# Substitutions in a minibinder against RsfS

The target is the bacterial ribosomal silencing factor RsfS.

Target sequence: MDNISQNEKLSTIVKALDSKRAEDIRIIEIGDLSIVADYFVIANGTSSTQTKALAEEVEFKMSQIGIEPNRTEGYQGATWVVLDYGDIIVHVFYKETRDHYNLERLWSDGKDIDVKQFLPDEPQD

Starting minibinder sequence: SNFSKKERKIIASILEPILPTLEDIILDLIKQIRKSKDKYSKKERKILTDALAAIFLRIARWLPEQ

All structures, and the effect of each sequence change on binding, are computed predictions rather than measurements.

## Binder helix 2 and the target's Gly31–Ile35 loop

Trial 1 applies K46H+L57W to helix 2 of the starting design, and the predicted binding affinity declines. Beforehand, binder Lys46 hydrogen-bonds to the backbone of target Gly31 and lies along the loop from Asp32 to Ile35, while binder Leu57 rests against target Trp80 and Leu103. The variant cannot be placed reliably on the target, so its contacts are unknown and neither substitution can be singled out. The starting design remains the current lead.

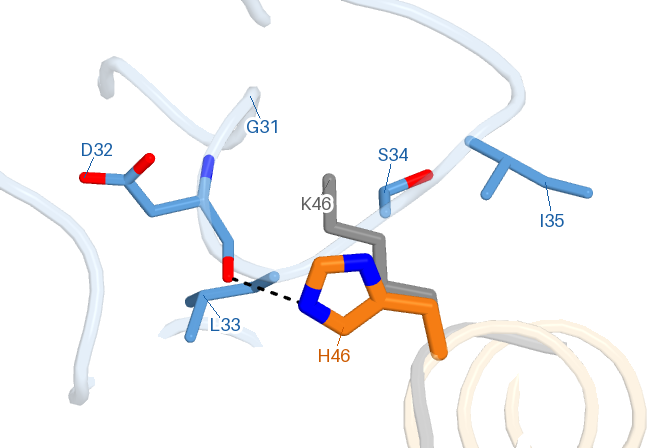
K46H beside target Gly31 to Ile35, with the old side chain in gray, the new one in orange and target residues in blue. Only one of the repeated predictions is pictured each time, with dashes for its possible hydrogen bonds; the text counts only contacts that most of the models share.

With A51S in place in trial 2, predicted binding stays level. Neither alanine nor serine at this helix 2 position makes a lasting contact with the target, so the added hydroxyl probably has little to act on. The substitution is not retained.

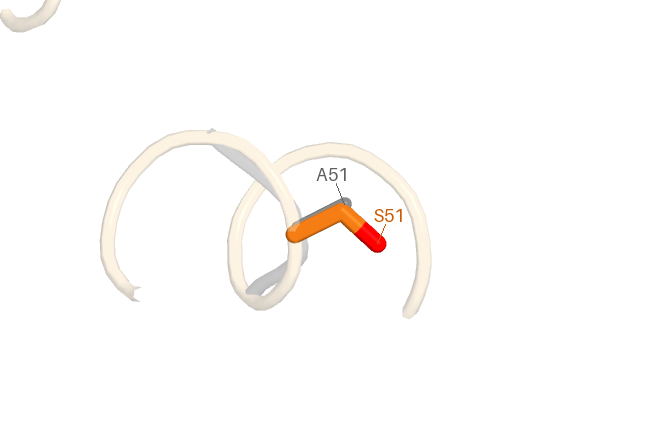
A51S, with no target residue near enough to be drawn.

In trial 3, the predicted effect of K46F+I47L on binding is a reduction. Binder Ile47 originally leans on target Ile35, beside the loop contacts of binder Lys46. The variant's bound position is too uncertain to interpret. Both trials that replace Lys46 fare worse, which suggests that its flexible chain and terminal amine suit this loop, although neither isolates it. The starting design is kept.

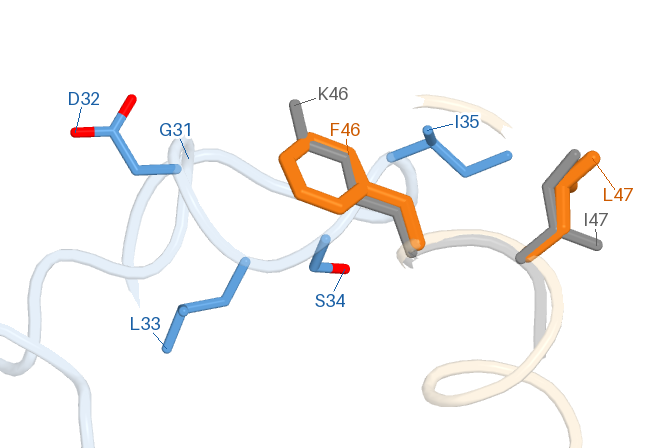
K46F+I47L beside the target loop from Gly31 to Ile35.

## Around target Tyr101, Arg105 and Trp107

For the P64A variant in trial 4, the predicted affinity improves greatly. Binder Pro64, near the end of helix 2, only grazes target Tyr101, whereas Ala64 packs against it and forms a backbone hydrogen bond to it. Elsewhere, binder Glu16 gains hydrogen bonds to target His100 and Tyr101, and binder Phe56 meets target Leu106. Proline restricts the backbone and lacks an amide hydrogen, so its removal may let both helices settle against the target. This variant becomes the current lead.

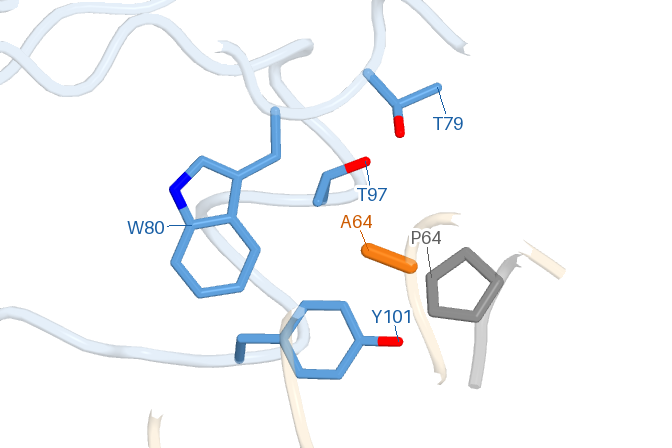
P64A among target Thr79, Trp80, Thr97 and Tyr101.

With L27P in place in trial 5, modelled binding falls sharply. Binder Pro27 still touches target Arg105 and Leu106, as leucine does, but other helix 1 contacts shift. Binder Glu16 loses its hydrogen bonds, binder Glu23 trades its salt bridge to target Arg105 for a backbone hydrogen bond, and binder Ile30 meets target Leu106. Distortion of the helix by proline is the likely cause, and the variant is dropped.

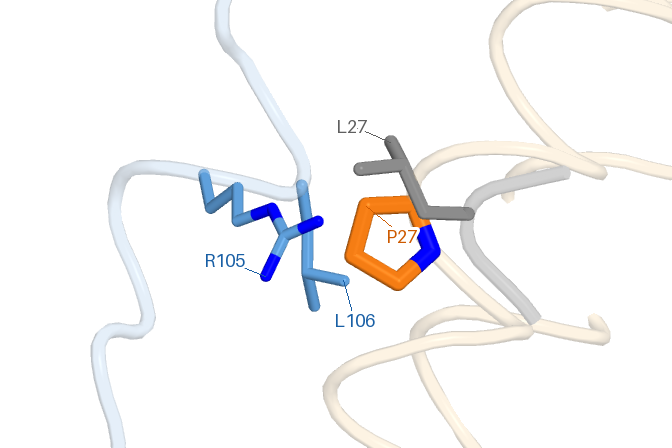
L27P next to target Arg105 and Leu106.

Judged against the current lead, the computed effect of D24W+I47F in trial 6 is a reduction in binding. On helix 1, binder Asp24 forms a salt bridge with target Arg105, while the uncharged Trp24 finds no stable partner. The bridge from binder Glu23 to the same arginine also disappears. On helix 2, Phe47 only brushes target Ile35, where isoleucine packs. Lost charge pairing and poorer fit could both contribute, and neither substitution is kept.

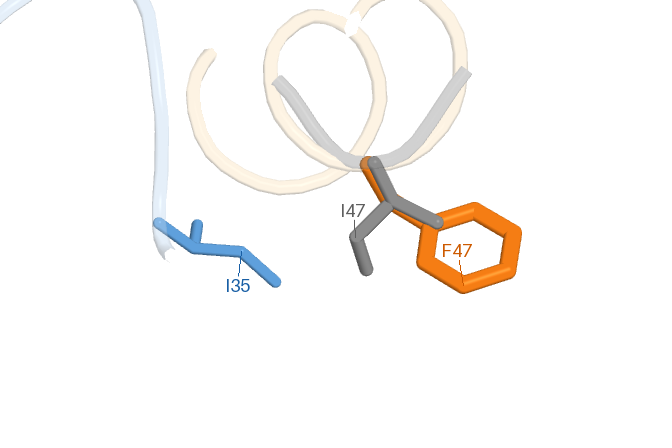
I47F next to target Ile35.

For the A53W variant in trial 7, the predicted affinity holds steady. Binder Ala53, on helix 2, reaches only target Trp107, while tryptophan also reaches target Phe40, Leu103 and Leu106. This hydrophobic patch appears to have room for a large ring. However, binder Glu23 loses its salt bridge to target Arg105 while gaining contact with Leu106, which may offset the added packing. The current lead is unchanged.

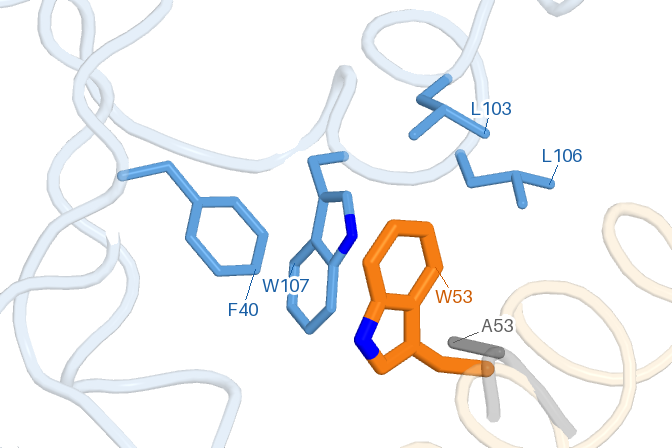
A53W among target Phe40, Leu103, Leu106 and Trp107.

With A53M+A64Q in place in trial 8, expected binding falls steeply. Binder Met53 touches target Leu106 as well as Trp107. Binder Gln64 hydrogen-bonds to target Thr79 and Tyr101 but gives up alanine's packing on the tyrosine. Binder Glu16 and Leu63 also lose their contacts with Tyr101, and binder Arg61 leaves target Val82. The pattern suggests that a longer polar side chain at 64 unsettles this region, though a role for Met53 cannot be excluded. The pair is discarded.

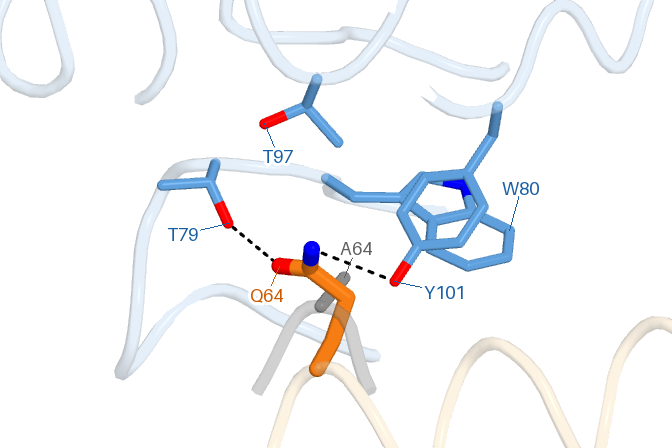
A64Q with target Thr79, Trp80, Thr97 and Tyr101.

The predicted effect of R61H+E65P in trial 9 is a large reduction in binding. Binder His61 preserves arginine's packing on target Trp80 and the hydrogen bond to its backbone, but merely touches target Glu73, where arginine forms a salt bridge. Binder Glu65 skims target Gly74, whereas Pro65 makes a backbone hydrogen bond to target Thr79. Binder Glu23 also loses its salt bridge, and binder Leu63 leaves target Tyr101. The shorter, mostly neutral histidine and a proline in helix 2 are both plausible causes, and neither is retained.

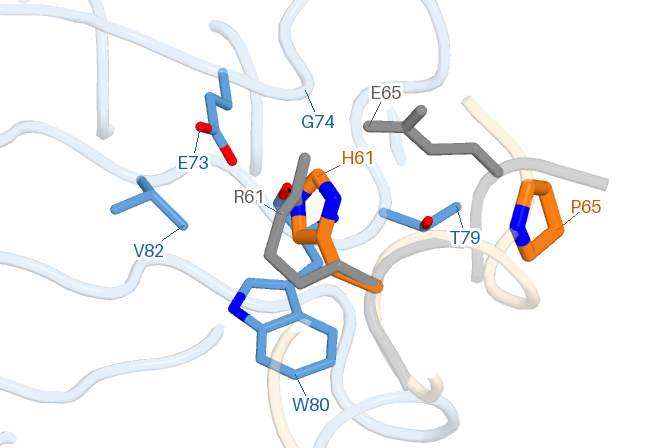
R61H+E65P near target Glu73, Gly74, Thr79, Trp80 and Val82.

For the A64V variant in trial 10, the computed affinity is about the same. Binder Val64 packs against target Tyr101 without alanine's backbone hydrogen bond. Meanwhile, binder Leu57 gains target Trp107 and binder Arg61 loses target Val82. The hydrogen bond therefore seems dispensable, and the benefit of P64A may lie in replacing proline with a compact nonpolar residue. Ala64 stays.

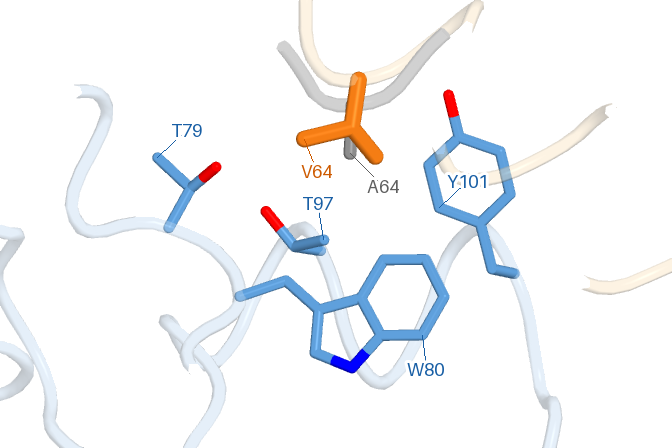
A64V with target Thr79, Trp80, Thr97 and Tyr101.

## Target Asp109, Ser34 and the aromatic surface

With R34K in place in trial 11, predicted binding falls. Binder Arg34, on helix 1, forms a salt bridge with target Asp109 and packs against both that residue and target Leu33. Lysine keeps the bridge but loses the packing. Positive charge alone thus appears insufficient, and arginine's broad, flat guanidinium group probably supplies useful contact surface. Arg34 is retained.

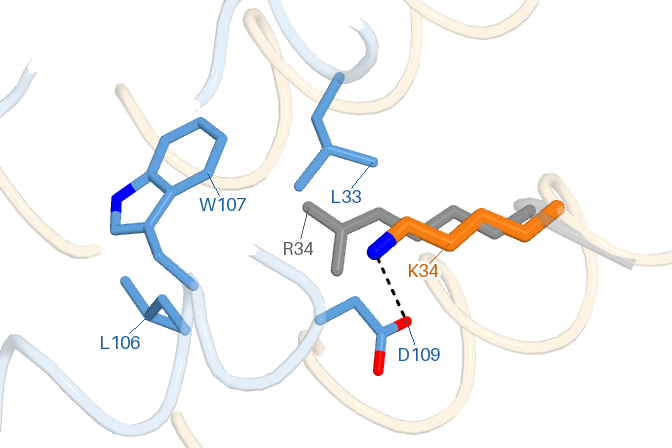
R34K near target Leu33, Leu106, Trp107 and Asp109.

In trial 12, the modelled effect of R34E+K46S is a large reduction in binding. Binder Glu34 puts a negative charge beside target Asp109, replacing attraction with likely repulsion. The short binder Ser46 touches only target Ser34, giving up the rest of lysine's loop contacts. New packing elsewhere, including binder Thr49 on target Trp107, does not compensate. The two contributions cannot be separated, and the current lead stands.

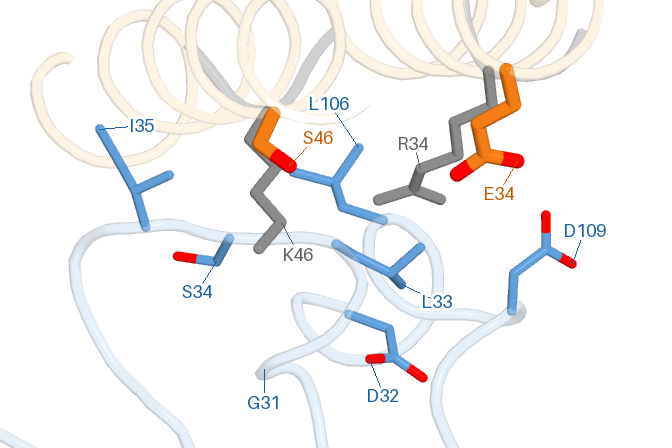
R34E+K46S with target Gly31 to Ile35, Leu106 and Asp109.

For the L19F+A60K variant in trial 13, the predicted affinity declines sharply. Binder Phe19, on helix 1, contacts target Tyr101 just as leucine does. Binder Lys60, on helix 2, keeps alanine's contacts with target Trp80 and Tyr101 and adds a hydrogen bond to the tyrosine's backbone. These contacts do not explain the decline, though crowding or partial burial of a charge is possible. Neither substitution is carried forward.

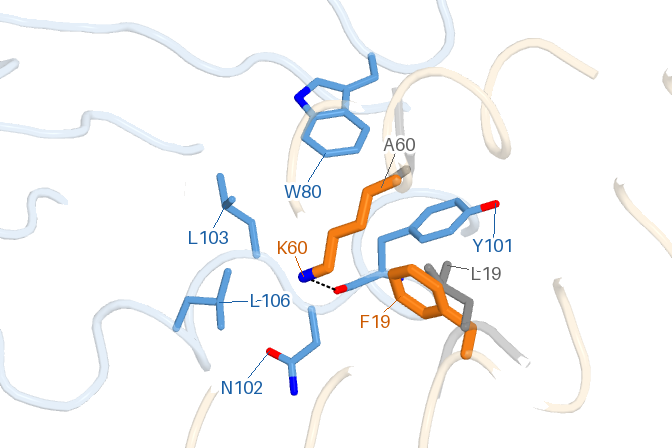
L19F+A60K around target Trp80, Tyr101, Asn102, Leu103 and Leu106.

With D50T+F56V in place in trial 14, computed binding falls. On helix 2, binder Thr50 keeps aspartate's hydrogen bonds to target Ser34 and the Ile35 backbone, while its packing moves from target Ser34 and Val36 to Ile35. Binder Val56 still touches target Leu106, and binder Leu57 gains target Trp107. A neutral hydroxyl may hold the loop less firmly than a carboxylate, and valine offers less hydrophobic surface than phenylalanine. Either could matter, and the pair is set aside.

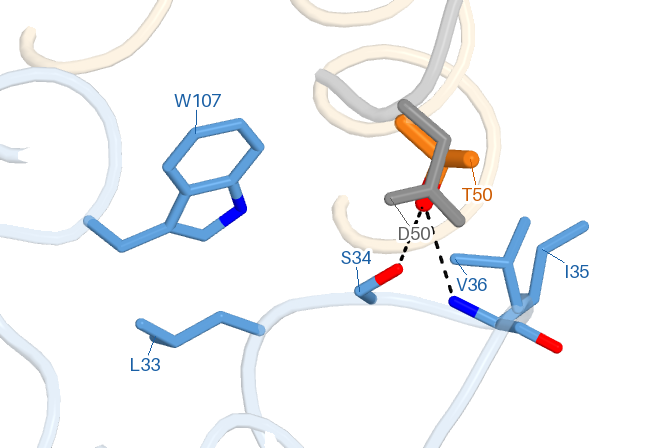
D50T beside target Leu33 to Val36 and Trp107.

## Binder helix 2 against target Trp80, Tyr101 and Leu103

The predicted effect of A53F+F56W in trial 15, judged against the current lead, is an improvement in binding. Binder Phe53 extends alanine's contact with target Trp107 to Phe40, Leu103 and Leu106. Binder Trp56 spreads across target Trp80, Tyr101, Leu103 and Leu106, where phenylalanine meets only Leu106. Binder Glu23 also reaches that leucine while keeping its salt bridge.

The two rings probably bury more of the target's hydrophobic surface without disturbing nearby polar contacts. Since Trp53 makes similar contacts with no net gain, Trp56 may be important, but no variant isolates either new residue. Both join Ala64 in the current lead.

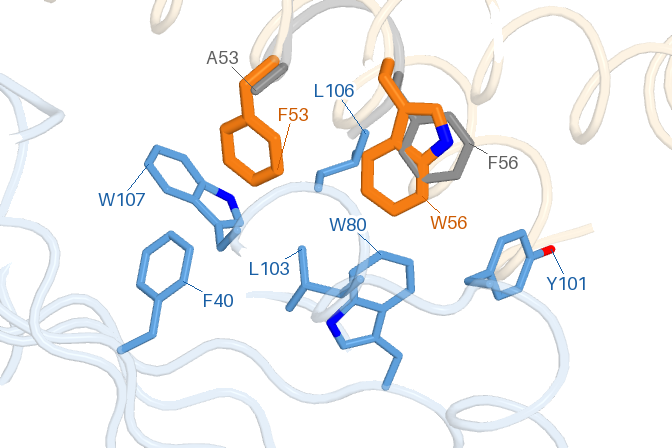
A53F+F56W among target Phe40, Trp80, Tyr101, Leu103, Leu106 and Trp107.

For the L63F variant in trial 16, the expected affinity declines. Both leucine and phenylalanine at this helix 2 position lie against target Tyr101, so the contacts offer no clear explanation. A rigid ring may fit less easily beside a tyrosine already surrounded by binder side chains. Leu63 is kept.

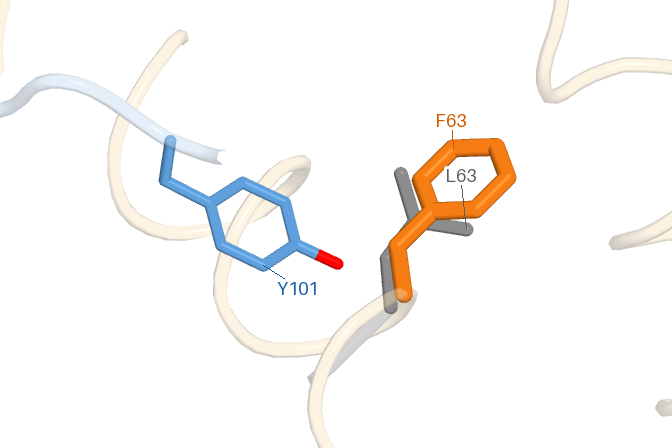
L63F next to target Tyr101.

With W56L+R58I in place in trial 17, predicted binding falls steeply. Of tryptophan's partners, binder Leu56 retains only target Tyr101. Binder Arg58, also on helix 2, forms a salt bridge with target Glu73 despite the nearby positive charge of target Arg71, whereas Ile58 makes no lasting contact. Helix 1 rearranges too: binder Glu16 loses its hydrogen bonds, and binder Leu19 leaves target Tyr101 as binder Glu23 moves onto it. Reduced hydrophobic coverage and the missing salt bridge may both contribute. The variant is dropped.

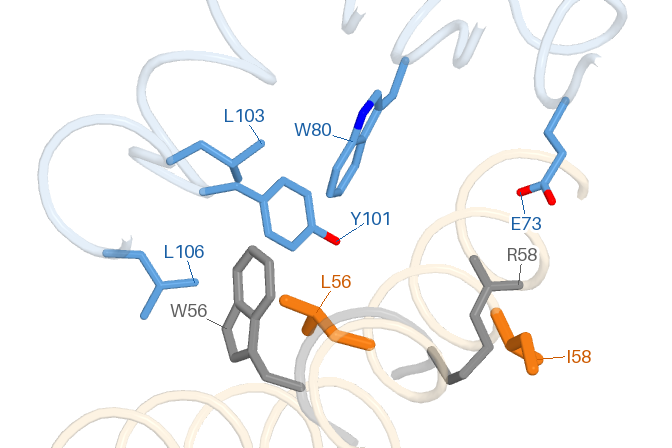
W56L+R58I with target Glu73, Trp80, Tyr101, Leu103 and Leu106.

In trial 18, the computed effect of L63M+A64K is a large reduction in binding. Binder Met63 makes only glancing contact with target Tyr101, where leucine packs. Binder Lys64 stretches across target Thr79, Thr97 and Tyr101 and lacks alanine's backbone hydrogen bond. As with glutamine, a long polar side chain may be unsuited to position 64, although both appear only alongside another substitution. The current lead is unchanged.

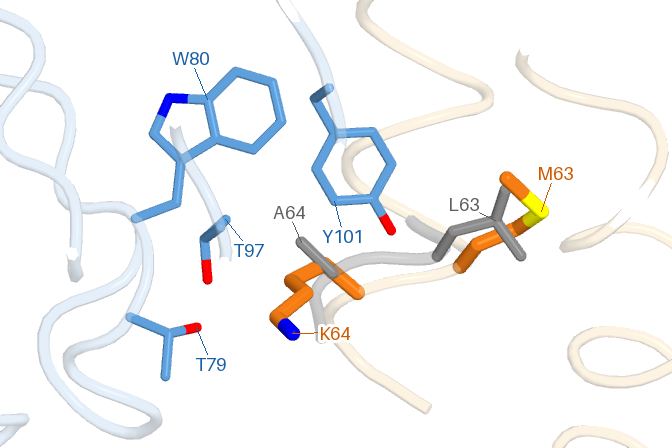
L63M+A64K near target Thr79, Trp80, Thr97 and Tyr101.

## The interface as a whole

The best design overall comes from trial 15 and carries A53F+F56W+P64A. It is predicted to bind far better than the starting design, and its interface is modelled with confidence.

Final sequence: SNFSKKERKIIASILEPILPTLEDIILDLIKQIRKSKDKYSKKERKILTDALFAIWLRIARWLAEQ

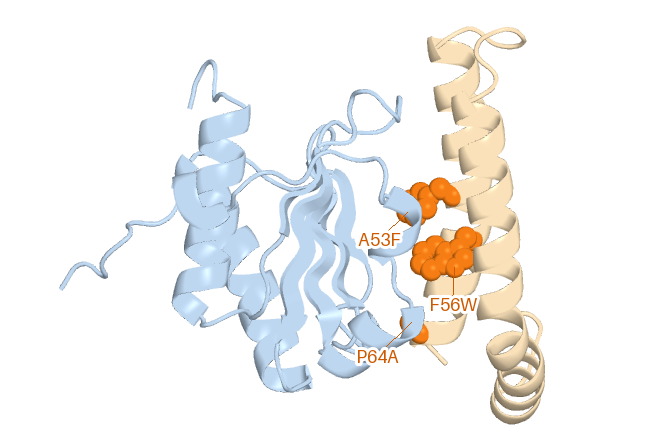
The final complex, with the target in pale blue, the binder in pale orange and the side chains of A53F+F56W+P64A as orange spheres.

The predictions favor a binder that covers the hydrophobic surface formed by target Phe40, Trp80, Tyr101, Leu103, Leu106 and Trp107. Binder Phe53 and Trp56 do this as a pair. Beside target Tyr101, the preference is for more modest nonpolar side chains: leucine at binder position 63, alanine or valine at 64 and, on the evidence of a paired trial, leucine at 19 and alanine at 60.

Around this core, the predictions favor complementary polar groups. Binder Arg34 serves better than lysine against target Asp109. Other pairings appear worth keeping, although none is tested alone: binder Glu23 and Asp24 with target Arg105, binder Arg58 and Arg61 with target Glu73, binder Glu16 with target His100 and Tyr101, and binder Lys46, Ile47 and Asp50 with the target's Gly31–Val36 loop.

The clearest thing to avoid is proline at binder positions 27 and 64, both within helices. The predictions also disfavor variants that place an acid beside target Asp109, remove salt-bridging side chains, or put long polar residues at binder positions 60 or 64. Added bulk accompanies a predicted gain only where it reaches new hydrophobic surface and leaves the surrounding polar contacts intact.